# Fitting a minibinder to a Paenibacillus larvae NlpC/P60 protein

The target is an NlpC/P60 domain-containing protein from Paenibacillus larvae, possibly a single domain of it: MGGSSPSGFDCSGLVTYIFKQQGINLPRTSSGMYGVGTSVSNPEQGDLVFFANGGKVFHVGVYVGGNRFISATDDGVKIDSLGNSYWNKYYIGAKKVM

The starting design is a 91-residue minibinder: MSLSKSKKKAKNAILVAILVLAVAVENGYELSGDDVIELLEVLAAFAPPFSGFEYDEGRSPEENWEALKRELPEETKKIERFVERMKRRRQ

Folding the sequences together gives this model.
Amino acid sequence: MGGSSPSGFDCSGLVTYIFKQQGINLPRTSSGMYGVGTSVSNPEQGDLVFFANGGKVFHVGVYVGGNRFISATDDGVKIDSLGNSYWNKYYIGAKKVM
Amino acid sequence: MSLSKSKKKAKNAILVAILVLAVAVENGYELSGDDVIELLEVLAAFAPPFSGFEYDEGRSPEENWEALKRELPEETKKIERFVERMKRRRQ
Repeated sequence: MGGSSPSGFDCSGLVTYIFKQQGINLPRTSSGMYGVGTSVSNPEQGDLVFFANGGKVFHVGVYVGGNRFISATDDGVKIDSLGNSYWNKYYIGAKKVM
Repeated sequence: MSLSKSKKKAKNAILVAILVLAVAVENGYELSGDDVIELLEVLAAFAPPFSGFEYDEGRSPEENWEALKRELPEETKKIERFVERMKRRRQ
């Protein structure tokens, strides 16, 4: 990669960084993160939200309320909606980790 | 009370960090990983004043931001100015 990526984080890297600053160590990968915490059907602010295709977790974000989440994407850190057709298609659930 | 003060502070600090990042993104600023680190380091510098803020999960992020601005107006102004400076560097 010749130039810098706009994000500099992958999706799980952002989450790991935020939580580690307060002493909460989460697995480095989104798949690993999906294996920890408590499943919740109605996420609350600060819960992790997960997305998978073909049984493989490929993305994680942090729920911020209003059916929205913040996550690192290839285009940088963004806020997206769980009601968006793309994200809704791949959404598999949420985990409370704090 | 069942929750320790230390655990409550950690959760509160994480929710405030997420809030600050969300505010930056909502203002149309594209955050790189370096921008996130820098913004969170600025937030950490204000940690003692922010430790007294109680994030309310029953409120929207927007309502919590307004509450933070009411309780810590000078600190939130510094954050807003820092975000604006980051935006100008990108222009």

The target's site spans a helix bearing Y17, I18 and Q22, strands bearing V62, V77 and I79, and loops bearing F9, Q45 and M98. All structures and outcomes here are computed predictions, untested by experiment. Substitutions always refer to the binder, and each trial is compared with the baseline, the best design so far.

## Helix 1 and its neighbours

Would L21M/E57S be a stronger or a weaker candidate for binding?

Result: Neither; the prediction is about equal. Methionine, flexible and hydrophobic, packs against target I18 as leucine does. In a binder loop, serine removes a negative charge near target E44 and gains a backbone hydrogen bond to target Q45, with no net benefit for the pair.

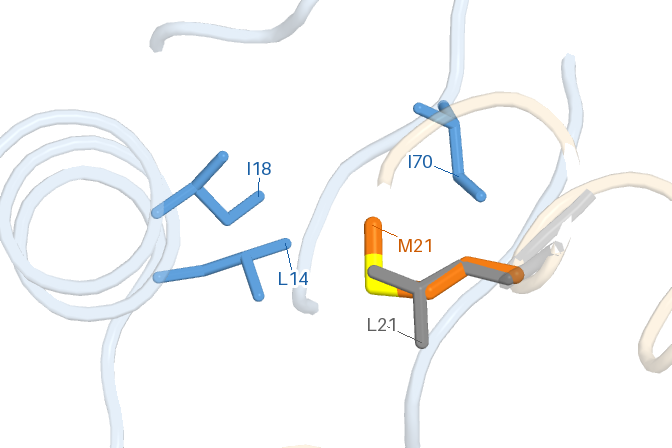
L21M near target L14, I18 and I70, with the old side chain gray, the new one orange and target residues blue. In every panel, a dashed line is a polar contact in that particular model; a bond that most other predictions lack is treated as absent in the text.

Is I14Y/L21Y predicted to be beneficial, detrimental or neutral?

Result: Strongly detrimental, with no reliable binding pose. In the baseline, I14 nestles against target F19, Q22 and M98, and L21 against target I18. Two rigid rings probably overfill these spaces, though either might be responsible.

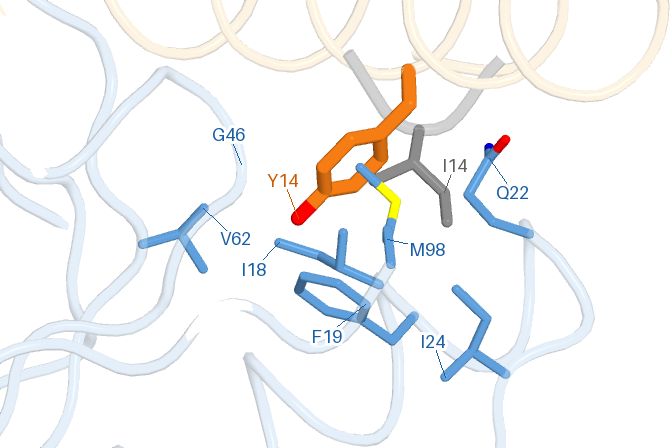
I14Y among target F19, Q22 and M98.

Should we expect L15Y/D34E to enhance affinity, reduce it or leave it alone?

Result: Reduce it, by prediction. Tyrosine keeps leucine's contacts with target Q45 and M98, but binder R59 loses its backbone hydrogen bond to Q45, perhaps displaced by the ring. Position 34, in helix 2, goes from grazing target S7 to having no steady partner.

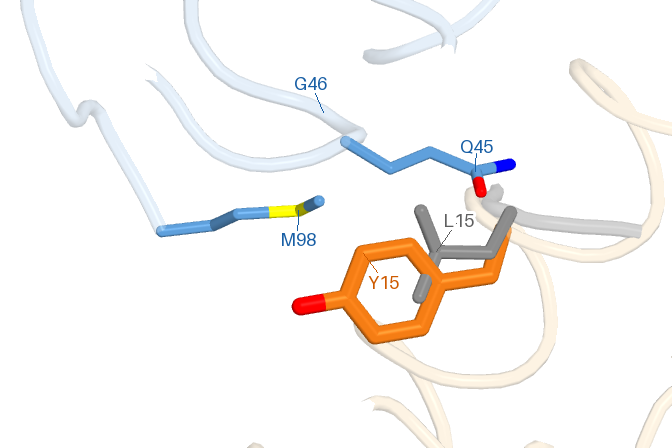
L15Y beside target Q45, G46 and M98.

Would L21F/L40M make a stronger or a weaker candidate?

Result: Weaker, the prediction suggests. Phenylalanine still meets target I18, while methionine in helix 2 keeps target Y17 and adds Q21. The contacts do not explain the decline, although an aromatic ring may fit position 21 poorly.

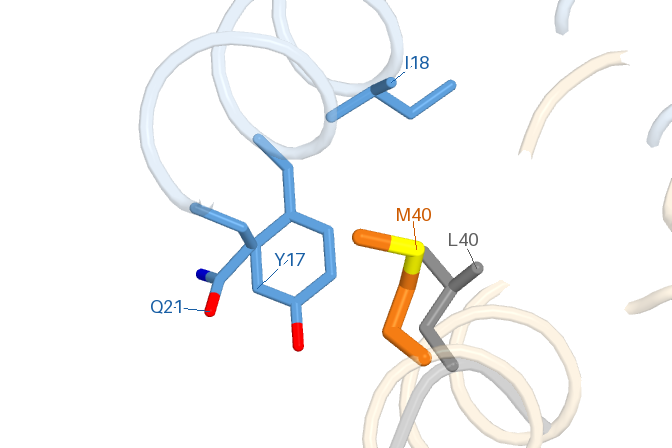
L40M near target Y17, I18 and Q21.

## Around the target's loops and helix

Which label fits K11L/L15H: beneficial, detrimental or neutral?

Result: Detrimental, as modelled. Both helix 1 positions still touch target M98, and histidine adds a backbone hydrogen bond to target Q45. Yet binder R59 again loses its bond to Q45, hinting that a ring at 15 disturbs the neighbouring loop.

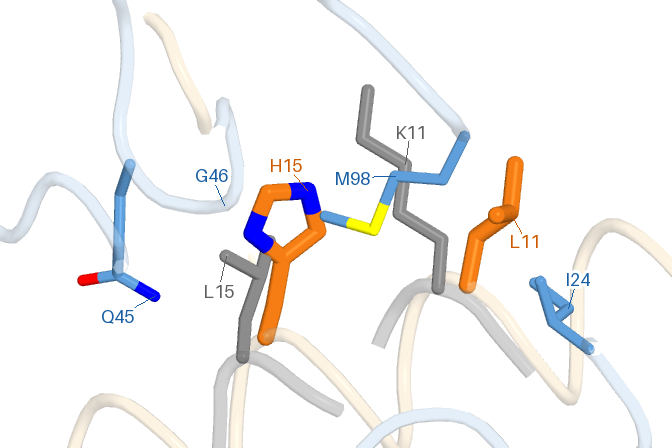
K11L and L15H near target I24, Q45 and M98.

Is I14V/E57V affinity-enhancing, affinity-reducing or neutral?

Result: Predicted to be affinity-enhancing, so it becomes the baseline. The smaller V14 still reaches target F19, Q22 and M98, and binder A10 now meets target I24. Where glutamate faced the like charge of target E44, V57 packs against it and makes a backbone hydrogen bond to target Q45. The pair alone cannot show which substitution matters.

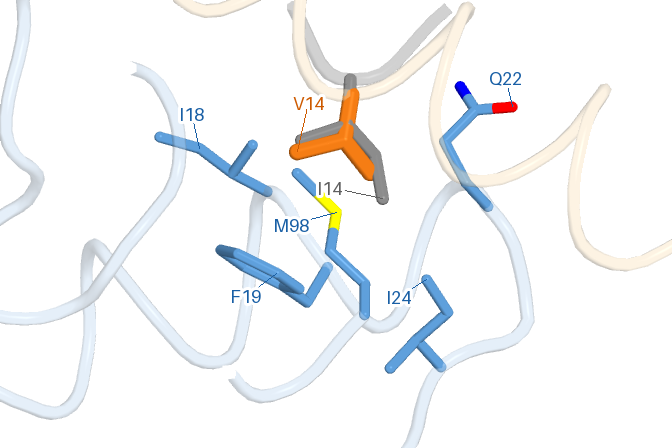
I14V among target F19, Q22, I24 and M98.

Would K11R/I37R be a stronger or a weaker candidate?

Result: Neither; it seems equivalent in the model. R11 stays against target M98, and R37 in helix 2 stays against target F9 and Y17, though binder V57 loses touch with target E44. Arginine's hydrocarbon stem can plausibly stand in for isoleucine.

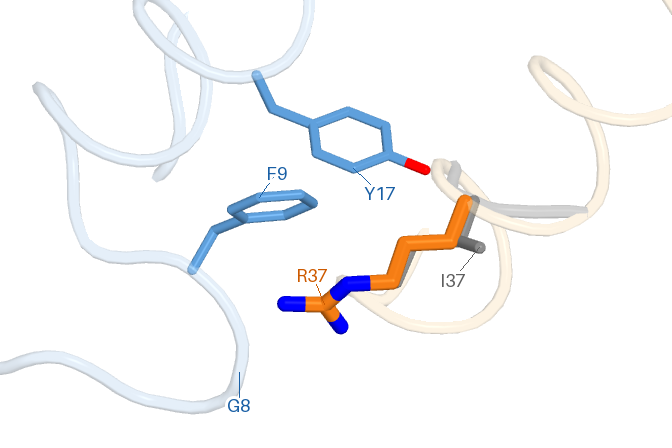
I37R beside target G8, F9 and Y17.

Would you call L15W/L21W beneficial, detrimental or neutral?

Result: Severely detrimental by prediction, leaving no credible placement of the binder. The baseline's leucines fit against target Q45 and M98 at position 15, and target I18 at position 21. Tryptophan, the largest side chain, probably cannot fit one or both spaces.

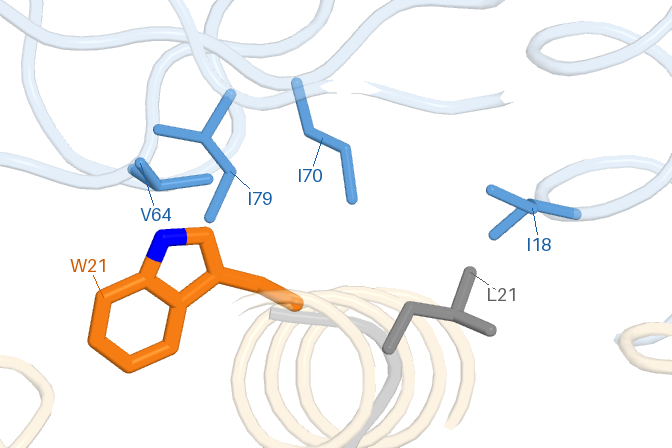
L21W overlaid on the baseline's pose, near target I18, V64, I70 and I79.

How would you classify the effect of I18V/L40F on affinity?

Result: Neutral, as computed. The shorter V18 in helix 1 still reaches target V62. F40 extends from target Y17 to I18 and Q21, and binder K11 gains a salt bridge with target E44. Position 40 apparently has room for a ring, but the added contacts bring no overall gain.

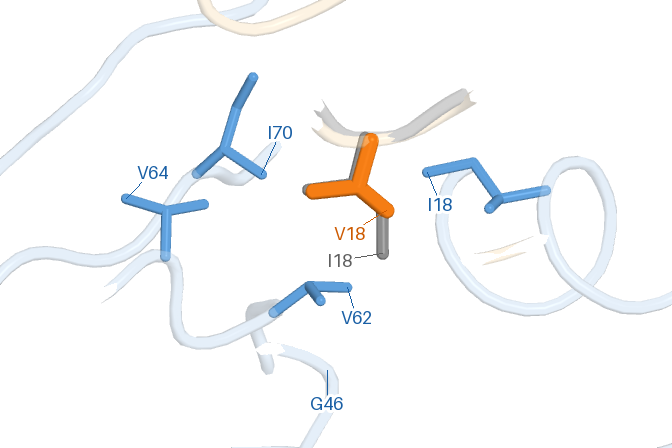
I18V near target G46, V62 and V64.

## Along the target's strands and the edges of the site

Would L31Q/Y55Q be a stronger or a weaker candidate?

Result: Weaker, it seems from the model. Both positions lie in binder loops. Q31 keeps leucine's packing and backbone-to-backbone hydrogen bond with target V77. Q55 only brushes target Q45, which tyrosine both covered and hydrogen-bonded, and binder V57 loses its bond there too. Helix 1 trades contacts with target I18 and I24 for V64 and I70. Lost support around Q45 is a plausible cause, though not isolated.

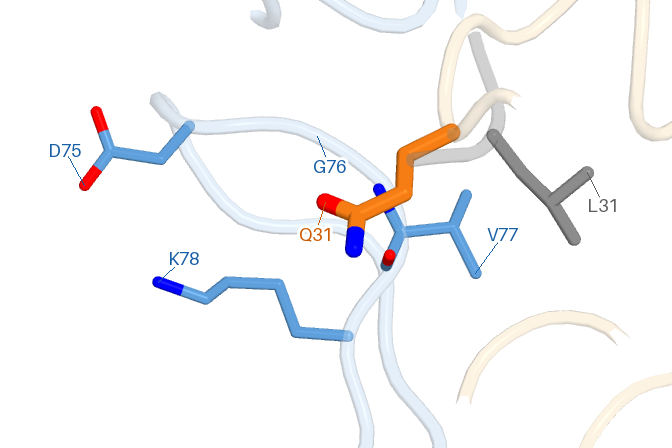
L31Q beside target G76, V77 and K78.

Is K11R/V14I beneficial, detrimental or neutral?

Result: Neutral, by prediction. R11 keeps target M98, and the restored isoleucine keeps target F19, Q22 and M98, while binder A10 parts from target I24. Either branched side chain seems to suit position 14, which hints that E57V supplies more of the earlier gain.

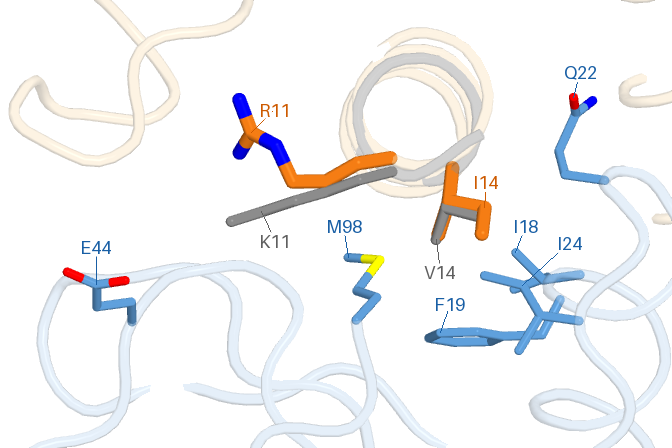
K11R and V14I near target F19, Q22, E44 and M98.

Would A13L/D34N enhance affinity, reduce it or be neutral?

Result: It is predicted to be neutral. Leucine in helix 1 rests on target Q22 as alanine does. Position 34 goes from packing against target S7 to skimming P6 and S7. Both positions appear peripheral, which would explain their tolerance.

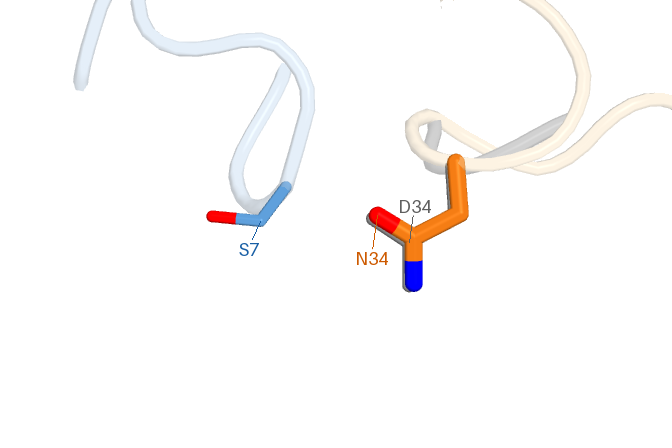
D34N beside target S7.

Is V25I/G33K a stronger or a weaker candidate?

Result: Neither; it looks equivalent in the model. In helix 1, I25 adds target I70 to valine's V77, K78 and I79. In helix 2, where glycine hardly meets the target, lysine lies against G8 and F9 and hydrogen-bonds to the F9 backbone. The cost of pinning down a flexible lysine may offset those contacts.

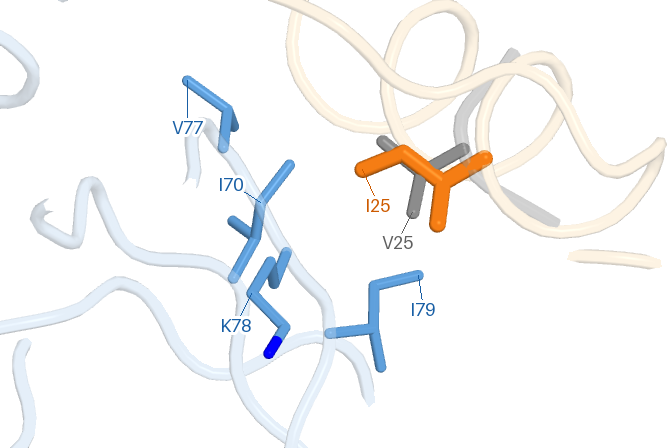
V25I against target I70, V77, K78 and I79.

Which label suits L31I/I37V: beneficial, detrimental or neutral?

Result: Neutral, as modelled. I31 preserves the packing and the bond with target V77, as expected of a hydrogen bond between backbones. V37 keeps target F9 and Y17 and adds P6. Both swaps conserve hydrophobic character.

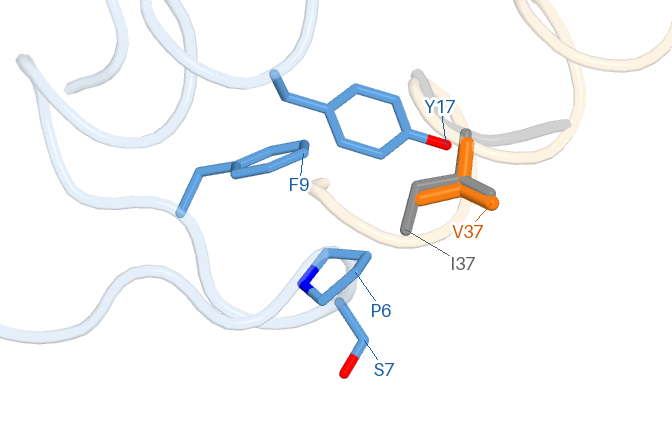
I37V near target P6, F9 and Y17.

Is L21P/L40P affinity-enhancing, affinity-reducing or neutral?

Result: Sharply affinity-reducing, by prediction. Position 21 shifts from target I18 to I70, while position 40 still touches target Y17. Proline lacks the backbone NH that a helix needs, so these substitutions probably distort the two helices that carry most of the interface.

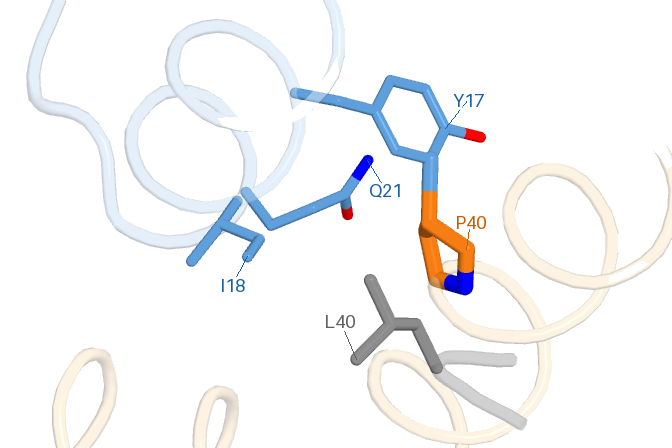
L40P near target Y17, I18 and Q21.

Would A22V/A44N be a stronger or a weaker candidate?

Result: Stronger, the prediction suggests, and it becomes the baseline. Both alanines hardly reach the target. V22 in helix 1 now packs against target V64 and I79, and N44 in helix 2 hydrogen-bonds to target Q21. Binder V25 gives up target K78, and binder P61 gives up target Q45. Each new side chain seems to fill a gap with matching chemistry, though their contributions cannot be separated.

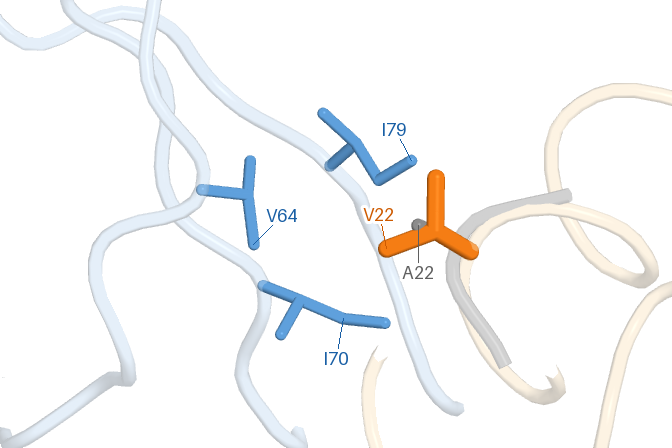
A22V beside target V64, I70 and I79.

Is K11R/V25I beneficial, detrimental or neutral?

Result: Neutral, as computed. Arginine keeps target M98 but loses both lysine's salt bridge with target E44 and its unfavourable approach to target K96, changes that may cancel. I25 adds target I70 and K78, while binder L31 stops packing against target V77. Again, the larger residue at 25 comes with no overall gain.

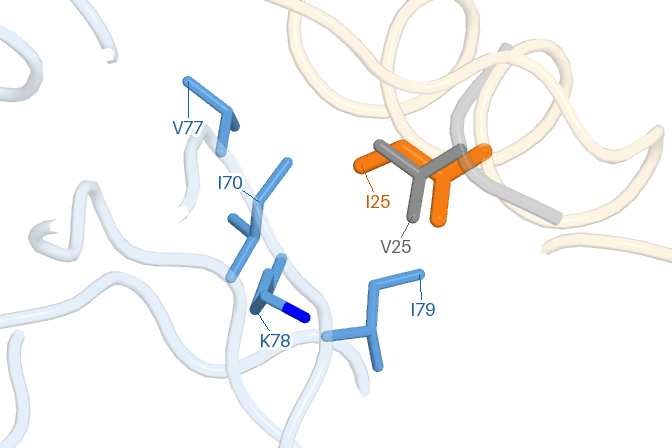
V25I among target I70, V77, K78 and I79.

## The whole interface

The best design carries I14V/A22V/A44N/E57V and is predicted to be a far better candidate than the start, with a confidently modelled interface: MSLSKSKKKAKNAVLVAILVLVVAVENGYELSGDDVIELLEVLNAFAPPFSGFEYDVGRSPEENWEALKRELPEETKKIERFVERMKRRRQ

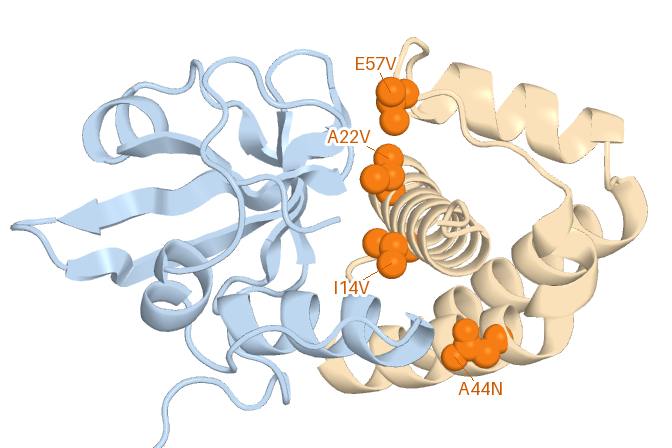
The final complex, with the target pale blue, the binder pale orange and side chains changed from the start as orange spheres.

The predictions favor a helix 1 lined with modest aliphatic side chains: valine or isoleucine at 14, 18 and 25, leucine at 15, leucine or methionine at 21, and valine at 22. These cover target I18, F19, M98 and the hydrophobic strands. On helix 2, positions 36, 37 and 40 supply nonpolar surface to target F9 and Y17, with some latitude at 37 and 40.

Around this core, the favored design has N44 bonding to target Q21, the backbone at 31 pairing with target V77, and Y55, V57 and R59 holding target Q45, with no negative charge at 57. Binder E26 and E62 form salt bridges with target R68, though no trial tests them.

The predictions argue against aromatic rings at 15 and 21, and possibly 14, as well as prolines in the contact helices and changes that loosen the hydrogen bonds around target Q45. Because every substitution comes paired with another, these preferences remain inferences.